User: A phenylalanine on a loop, right after a pair of acidic residues, marks the site on this bacterial ACT domain-containing protein. I have a 79-residue minibinder designed against it.

Target: MKIKQISVFLENKPGHLSSICKLLADAQINIVTISLADTEDFGIVRLIVKEWEKAQQLLTDNGATVKVTELVAAEVEDKPGGLNKILEIIDSSHLNIEYMYAFTYRAKESAIMVFRFNNPEEAIALLSSKDVKVISEADLFAITE

Starting binder: PSREEINQIKISKILKLLIENNIKKYEGIIDFFSRWLDKVTKKKVLSQIEKGLLVDVLDLLQVVARDVGLGKEVEKILN

Backbone model:
């Protein structure tokens, strides 16, 4: 039920992000969702790709420093308060959201959010117990087709 | 201590480990993270972006340390 994210260290210099994206493009790896966290000194780009094992190896072989991290993907009701419903469930627990971002593609009637939890297994169990649809990796990438 | 303070301490310990072992392969990353941590530790309140970055930095430092043969030492730092 967990989704793989690739986190890549970026220097704060022109062209570094585009060179990472070019490596993936040249290898025919589609970037499904991207999130950038920047500081004055450096950045970290967070990538979701279907071929994450290949992407990890490719980037490492080309000198990038990368980590594969596990996320939880959940459907969010496409109406006011949809995200708040999920946040209230999490607030009732001891779980922490380290960060979250939107997934590029939608389910038919729902938005999709990806979350990094301090404990993804507990998060999946909690969300499922509250009838929040947690999306498997297979189902998530089926949407992108 | 807060989760942010715990993560800052862990990052600081891993950076110290890498510096003390004269790791040259990752000097650039070590320098960027060290300068950033110095700024972060001086702040009373971190942004949500900074809080998330502590986790990302900790993740990447694990990769760095394991690649240079310091994986057991890092495991001790992480719990």
């Amino acid at each position: 039920m967990k989704i793989k994210q690739i986190s890549v260290f970026l220097e704060n210099k022109p062209g570094h992000l585009s060179s990472i994206c070019k490596l993936l493009a040249d290898a025919q790896i589609n970037i499904v969702t991207i999130s950038l966290a920047d500081t004055e000194d450096f950045g970290i780009v967070r990538l979701i790709v279907k071929e994450w094992e290949k992407a990890q190896q490719l980037l490492t072989d080309n000198g990038a420093t990368v980590k594969v991290t596990e996320l939880v993907a959940a459907e969010v009701e496409d109406k006011p308060g949809g995200l708040n419903k999920i946040l209230e469930i999490i607030d009732s627990s001891h779980l922490n959201i380290e960060y979250m971002y939107a997934f590029t593609y939608r389910a038919k009637e729902s938005a999709i959010m990806v979350f990094r939890f301090n404990n993804p297994e507990e998060a999946i169990a909690l969300l499922s117990s509250k009838d929040v649809k947690v999306i498997s990796e297979a189902d998530l990438f089926a949407i992108t087709e | 201590p807060s989760r942010e303070e715990i993560n800052q301490i862990k990052i600081s310990k891993i950076l110290k480990l890498l510096i003390e072992n004269n790791i040259k392969k990752y000097e650039g990353i070590i320098d960027f993270f060290s300068r950033w941590l110095d700024k972060v530790t001086k702040k009373k309140v971190l942004s949500q972006i900074e809080k998330g970055l502590l986790v990302d930095v900790l993740d990447l430092l694990q990769v760095v340390a394991r690649d240079v043969g310091l994986g057991k030492e890092v495991e001790k730092i992480l719990n």

How do they meet?

Model: That phenylalanine is the target's F42. With F9 and I44 on the target's strands, it forms a nonpolar patch bordered by acidic E40 and D41 and basic R46, K67 and R116. The binder covers it with helices 2 and 3. All structures and binding outcomes here come from prediction, not measurement. Each mutant is compared with the template, the best binder so far, and replaces it only by improving on it.

User: Does F32V weaken binding?

Model: No, it is predicted to strengthen it. In binder helix 2, F32 touches the target's F9, E11, D41 and F42. Valine keeps only D41 and F42, and binder R35 loses its salt bridge to D41. Those losses don't explain a gain, though the ring may be too bulky here. This mutant becomes the template.

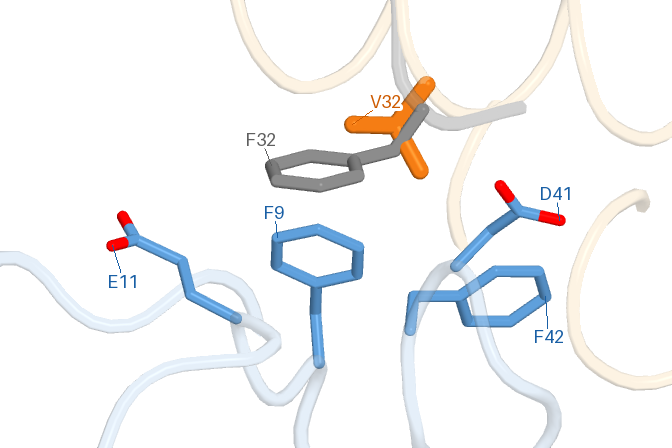
F32V near target F9, E11, D41 and F42, with the old side chain gray, the new one orange and target residues blue. Here and below, any dashes link polar atoms that lie close in one sampled model; a bond that most other predictions lack is treated as absent in the text.

User: Statement: N22G/F33Y/V55A would impair recognition of the target. True?

Model: True, predicted recognition is severely impaired. Binder position 22, in a loop, has no steady contact either way. Y33 in helix 2 still meets the target's F9 and F42, but brings a hydroxyl to a nonpolar patch. A55 in helix 3 keeps target E98 and loses R116. Their separate costs can't be read from this mutant.

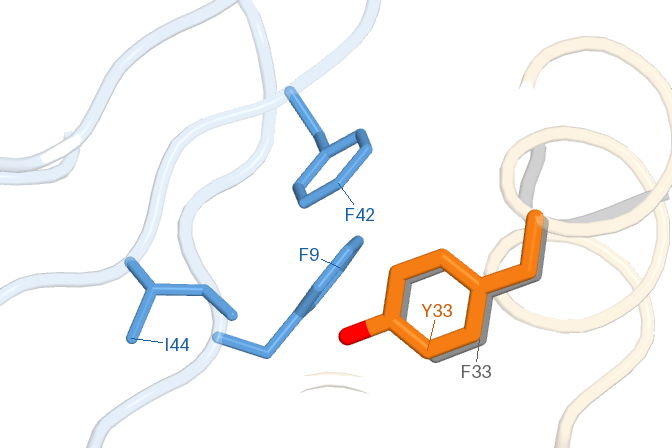
F33Y with target F9, F42 and I44.

User: Relative to the template, is V32M/V55M/D56Y a tighter or a looser binder?

Model: Far looser in the prediction, which finds no reliable way to dock it. In the template, binder D56 in helix 3 forms salt bridges with the target's R46 and R116 and a hydrogen bond with Y99. Tyrosine cannot supply that charge, and both methionines add bulk at the interface, so any of these could contribute.

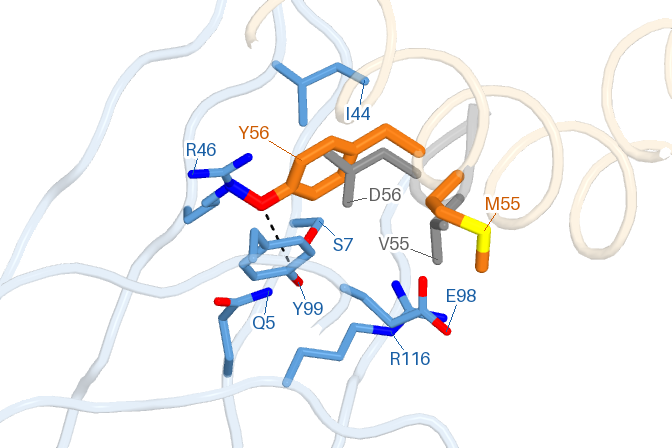
D56Y and V55M with target R46, E98, Y99 and R116.

User: F33Y alone: good idea or bad idea for binding?

Model: Bad idea; predicted binding drops. The binder's ring still lies against target F9 and F42. Since tyrosine adds only a hydroxyl, I infer that its polarity or extra length suits these aromatic neighbours poorly. The drop is smaller than with N22G/F33Y/V55A, suggesting the other mutations there added harm.

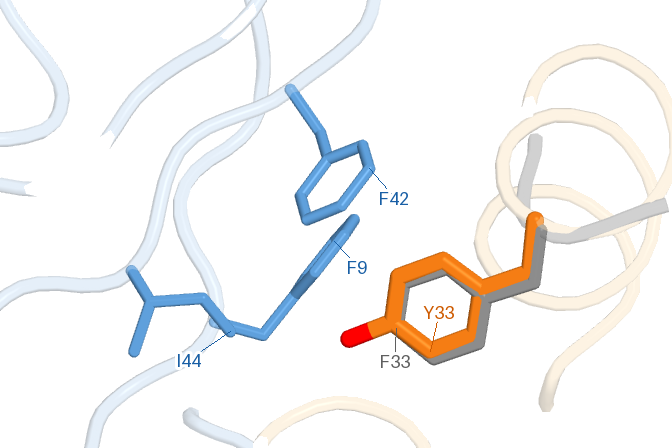
F33Y with target F9, F42 and I44.

User: Is F33D/K39I/L53T a favourable change?

Model: No, it is predicted to be very unfavourable, and the binder's placement becomes uncertain. Binder position 33 now brings a charge to the target's phenylalanines. Binder K39 in helix 2 gives up the charge that paired with target E40 and D41. Binder L53 in helix 3, which covered target A37, F42 and I44, turns smaller and more polar. Each is a plausible cause.

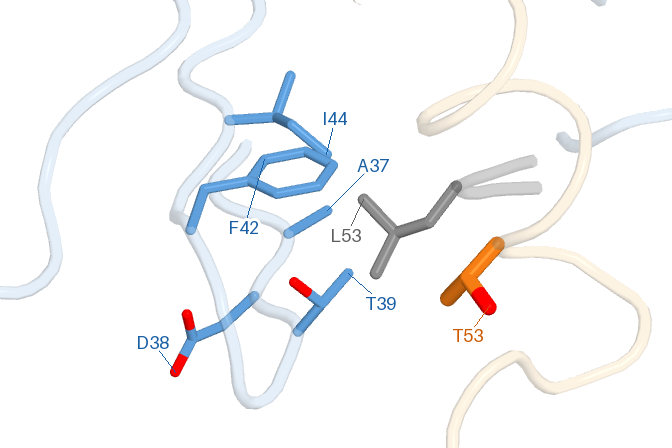
L53T with target A37, T39, F42 and I44.

User: Does L53I/D59P/V64M weaken binding?

Model: Yes, sharply, according to the model. All three lie in binder helix 3. I53 trades target I44 for T39, and M64 makes fuller contact with T65. P59 keeps target K67 but loses the aspartate's hydrogen bond to T69 and salt bridge to R116. Proline may also distort the helix, which would fit binder L60 leaving target F9.

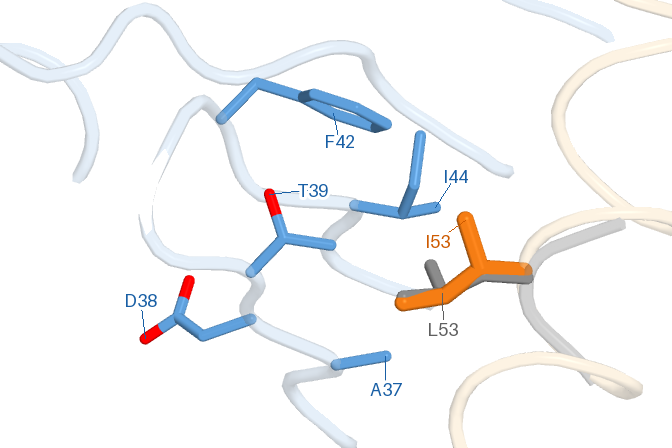
L53I with target A37, T39, F42 and I44.

User: Statement: L53M/V55L/L60Y would impair recognition. True?

Model: True, the expected loss is large. Binder L60, in helix 3, rests on the target's F9, T65 and V66. Tyrosine reaches further, hydrogen bonding to the target backbone from S7 to F9. Binder M53 shifts from target I44 toward D38 and T39, while L55 keeps its partners. Binder D56 loses target Y99 and R116. The larger side chains may disturb how the helix sits, despite their new contacts.

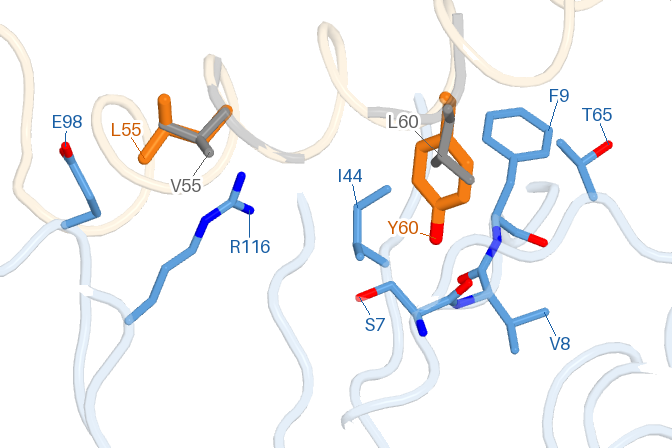
L60Y and V55L with target S7, V8, F9, E98 and R116.

User: Is L60K tighter or looser than the template?

Model: Looser, as modelled. The binder's lysine hydrogen bonds to target S7 and stretches along V8, F9, I44 and T65, while binder D56 again loses Y99 and R116. A positive charge among largely nonpolar groups probably costs more in shed water than the hydrogen bond repays.

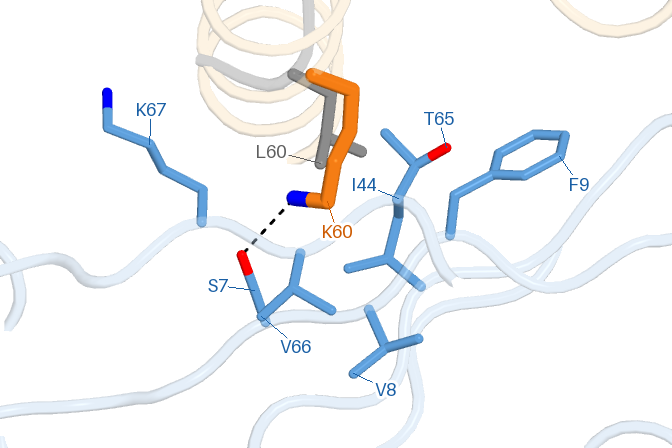
L60K with target S7, F9, I44 and T65.

User: F33T/V57L/L60K: good idea or bad idea?

Model: Bad idea; computed binding falls steeply. Binder K60 again reaches target S7. L57, in helix 3, adds target F9 to its contact with F42, but T33 loses F42 and only grazes F9. Poorer cover of those rings may be why this fares worse than L60K alone, although V57L could share the blame.

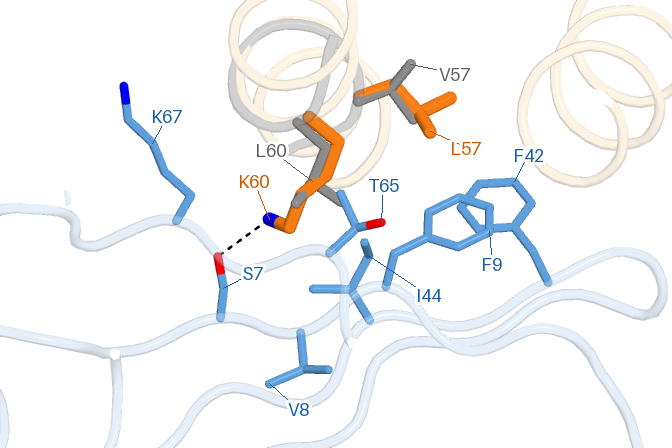
L60K and V57L with target S7, F9, F42 and I44.

User: Would F33Y/D56S/D59E be favourable?

Model: No, strongly unfavourable in the prediction. Binder Y33 and E59 keep their predecessors' partners. S56 hydrogen bonds to target R46, but the salt bridges to R46 and R116 and the bond to Y99 are gone. F33Y alone costs less, so losing a negative charge beside the target's arginines plausibly deepens the drop.

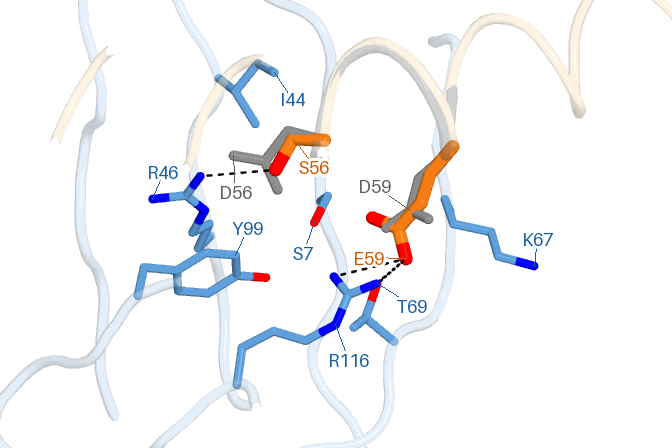
D56S and D59E with target R46, T69, Y99 and R116.

User: Does N22K weaken binding?

Model: No, predicted binding looks unaffected. Neither asparagine nor lysine at this binder loop position holds a steady contact with the target, so the new charge presumably just faces water. The mutation isn't kept.

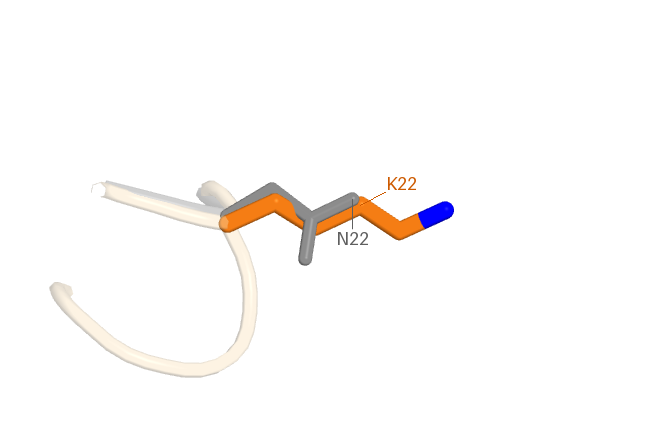
N22K, with no target residue close enough to draw.

User: Statement: I29M/V57E/L60F would impair recognition. True?

Model: True, modelled recognition suffers. M29, in binder helix 2, meets target F9 and T65 as isoleucine does. E57 loses the valine's contact with target F42, and F60 spreads onto S7, V8, I44 and K67. Either a charge near the nonpolar patch or crowding by the ring could be responsible.

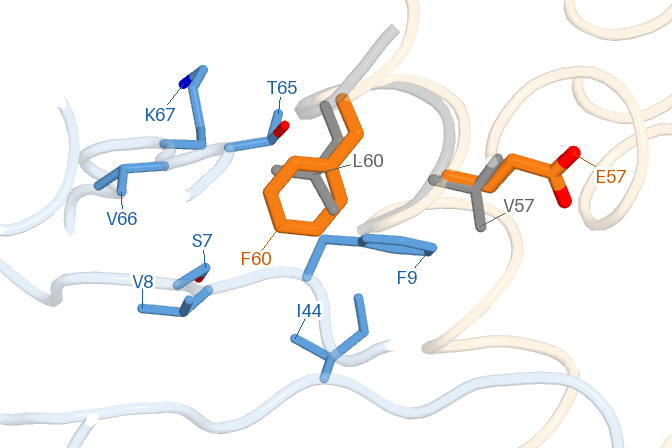
L60F and V57E with target S7, F9, I44, T65 and K67.

User: Is Y26L a tighter or a looser binder?

Model: It is predicted to be looser. Y26, in a binder loop, only brushes target T65. Leucine makes no steady contact, and binder I29 loses T65 too. The tyrosine may help position the nearby start of helix 2, which would give it more influence than its light contact suggests.

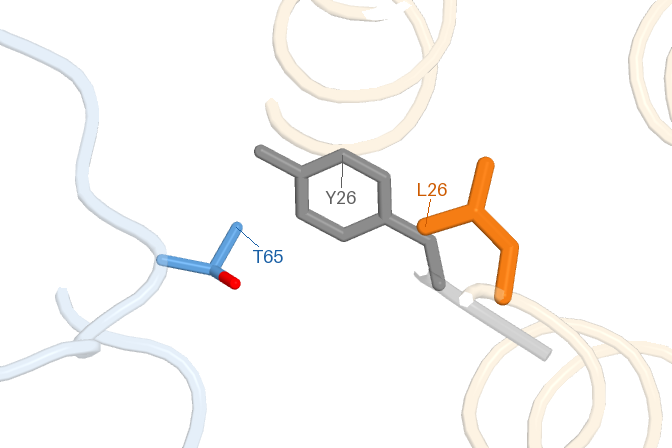
Y26L with target T65.

User: V63D: good idea or bad idea?

Model: Bad idea; expected affinity drops. V63 in binder helix 3 leans on target K67, and aspartate does form a salt bridge with that lysine. However, binder D56 loses target R116, and binder R66 comes near the like-charged K67. The new pair may not make up for those shifts and for losing valine's nonpolar surface.

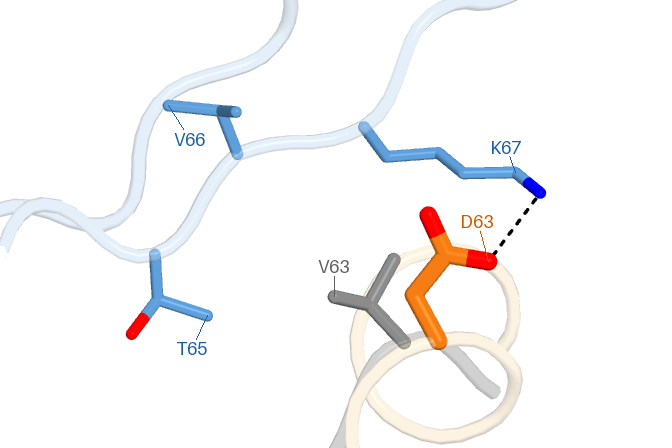
V63D with target T65, V66 and K67.

User: Is F33M favourable?

Model: It is predicted to be neutral, neither favourable nor harmful. Binder M33 keeps target F9 and loses F42, while binder L60 picks up I44 and R35 regains D41. Given the drop with tyrosine, being nonpolar seems to matter more here than being aromatic. The template keeps F33.

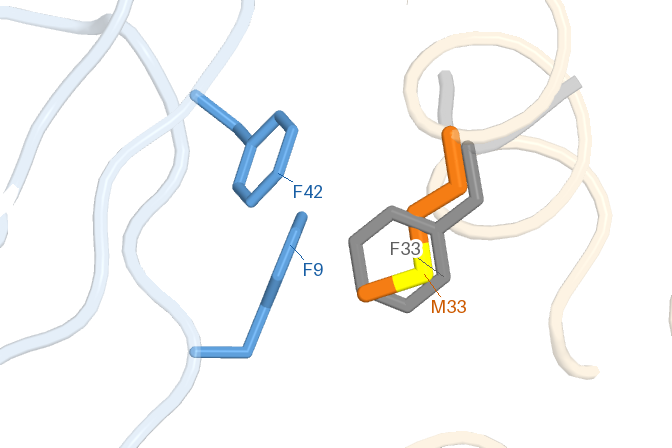
F33M with target F9 and F42.

User: Does N21H/I29P/V32A weaken binding?

Model: No, computed binding stays about level. Binder position 21, in helix 1, has no steady contact before or after. P29 keeps target F9 and loses T65, which binder Y26 now covers. A32 trades target D41 for F9, as binder R35 and W36 engage D41. These shifts may cancel out, and proline is often tolerated near a helix's start. The template is unchanged.

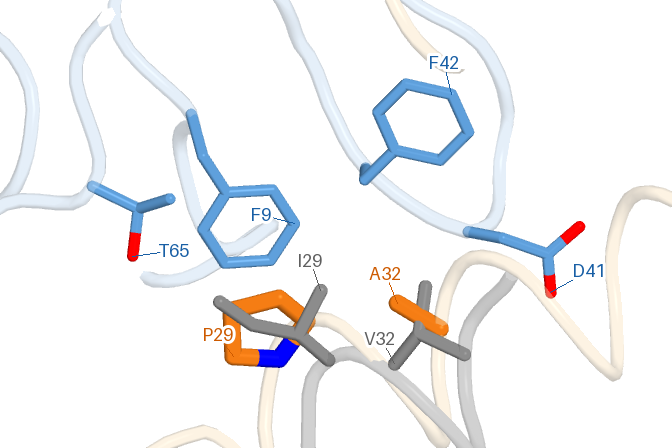
V32A and I29P with target F9, D41, F42 and T65.

User: Statement: F33L/D59E/L60R would impair recognition. True?

Model: True, and heavily so in the model. Binder L33 retains target F9 and F42, while E59 keeps R116 but loses the hydrogen bond to T69. R60 bonds to target S7, placing a positive charge beside F9 and I44. The resemblance to L60K makes arginine a suspect, though it isn't tested alone.

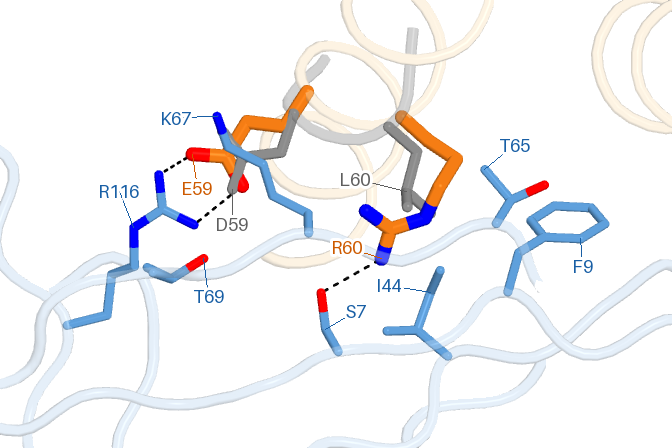
L60R and D59E with target S7, F9, I44, T69 and R116.

User: Is I29M/V32A/L60I tighter or looser than the template?

Model: Tighter, by the prediction, so it becomes the template. Binder M29 keeps target F9 and T65, A32 touches only D41, and I60 keeps F9 and T65 without V66. Binder R35 and W36 engage target D41, and Q62 hydrogen bonds to K67. Compact side chains at 32 and 60 may let the helices settle better, but no single mutation can be credited. Binder D56 loses target Y99 and R116 here too, so that loss alone can't explain the earlier drops.

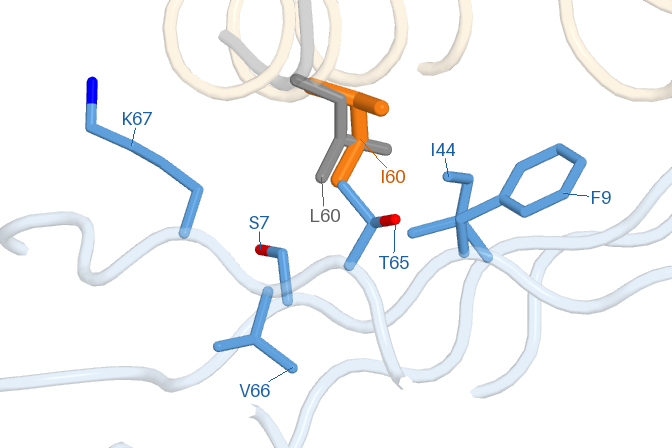
L60I with target S7, F9, I44, T65 and V66.

User: T41K: good idea or bad idea?

Model: Neither, really. Predicted binding holds steady. Although binder position 41 is in helix 2, neither threonine nor lysine there makes lasting contact with the target. The template keeps threonine.

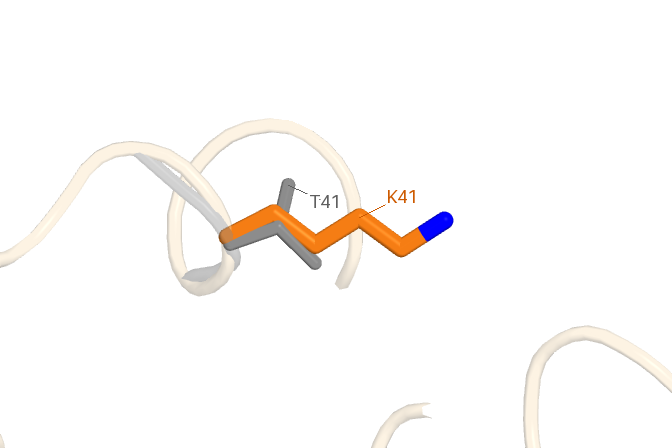
T41K, with no target residue near enough to draw.

User: Which design comes out best?

Model: The one carrying I29M/F32A/L60I relative to the start. Its interface is modelled with confidence, and its predicted binding is far better than the starting binder's.

Final binder: PSREEINQIKISKILKLLIENNIKKYEGMIDAFSRWLDKVTKKKVLSQIEKGLLVDVLDILQVVARDVGLGKEVEKILN

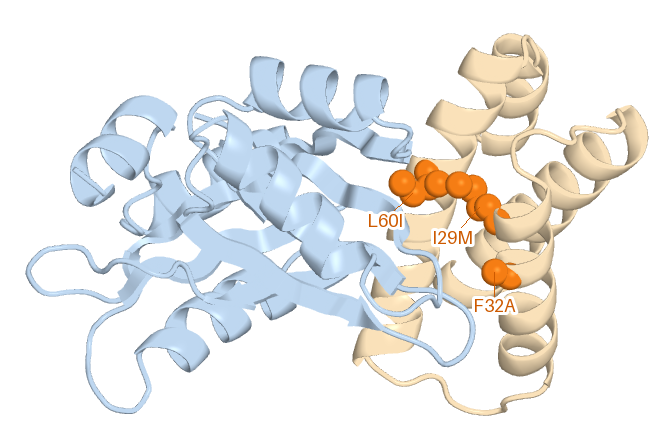
The final complex, with the target pale blue, the binder pale orange and side chains that differ from the start as orange spheres.

User: So what does this target want from a binder?

Model: The predictions favor well-fitted nonpolar cover over the target's F9, F42 and I44. On the binder, that means phenylalanine or methionine at 33 and leucine or isoleucine at 60, supported by M29, W36, L53 and V57. Position 32 does better small, as valine or, in combination, alanine. Y26 and V63 are worth keeping.

Around that patch, the best design matches charges. Binder R35 and K39 face the target's acidic loop at E40 and D41, binder D56 and D59 pair with target R46 and R116, and binder R3 meets target E98. Their individual worth is less certain, since none is mutated alone.

On the binder, the predictions argue against a hydroxyl on the ring at 33, lysine at 60 and aspartate at 63. With weaker evidence, from combined mutations, they also disfavor arginine or aromatic rings at 60, proline at 59 and removing the charge at 56. Extra contacts or a new salt bridge are no guarantee of tighter predicted binding when the side chain suits its surroundings poorly.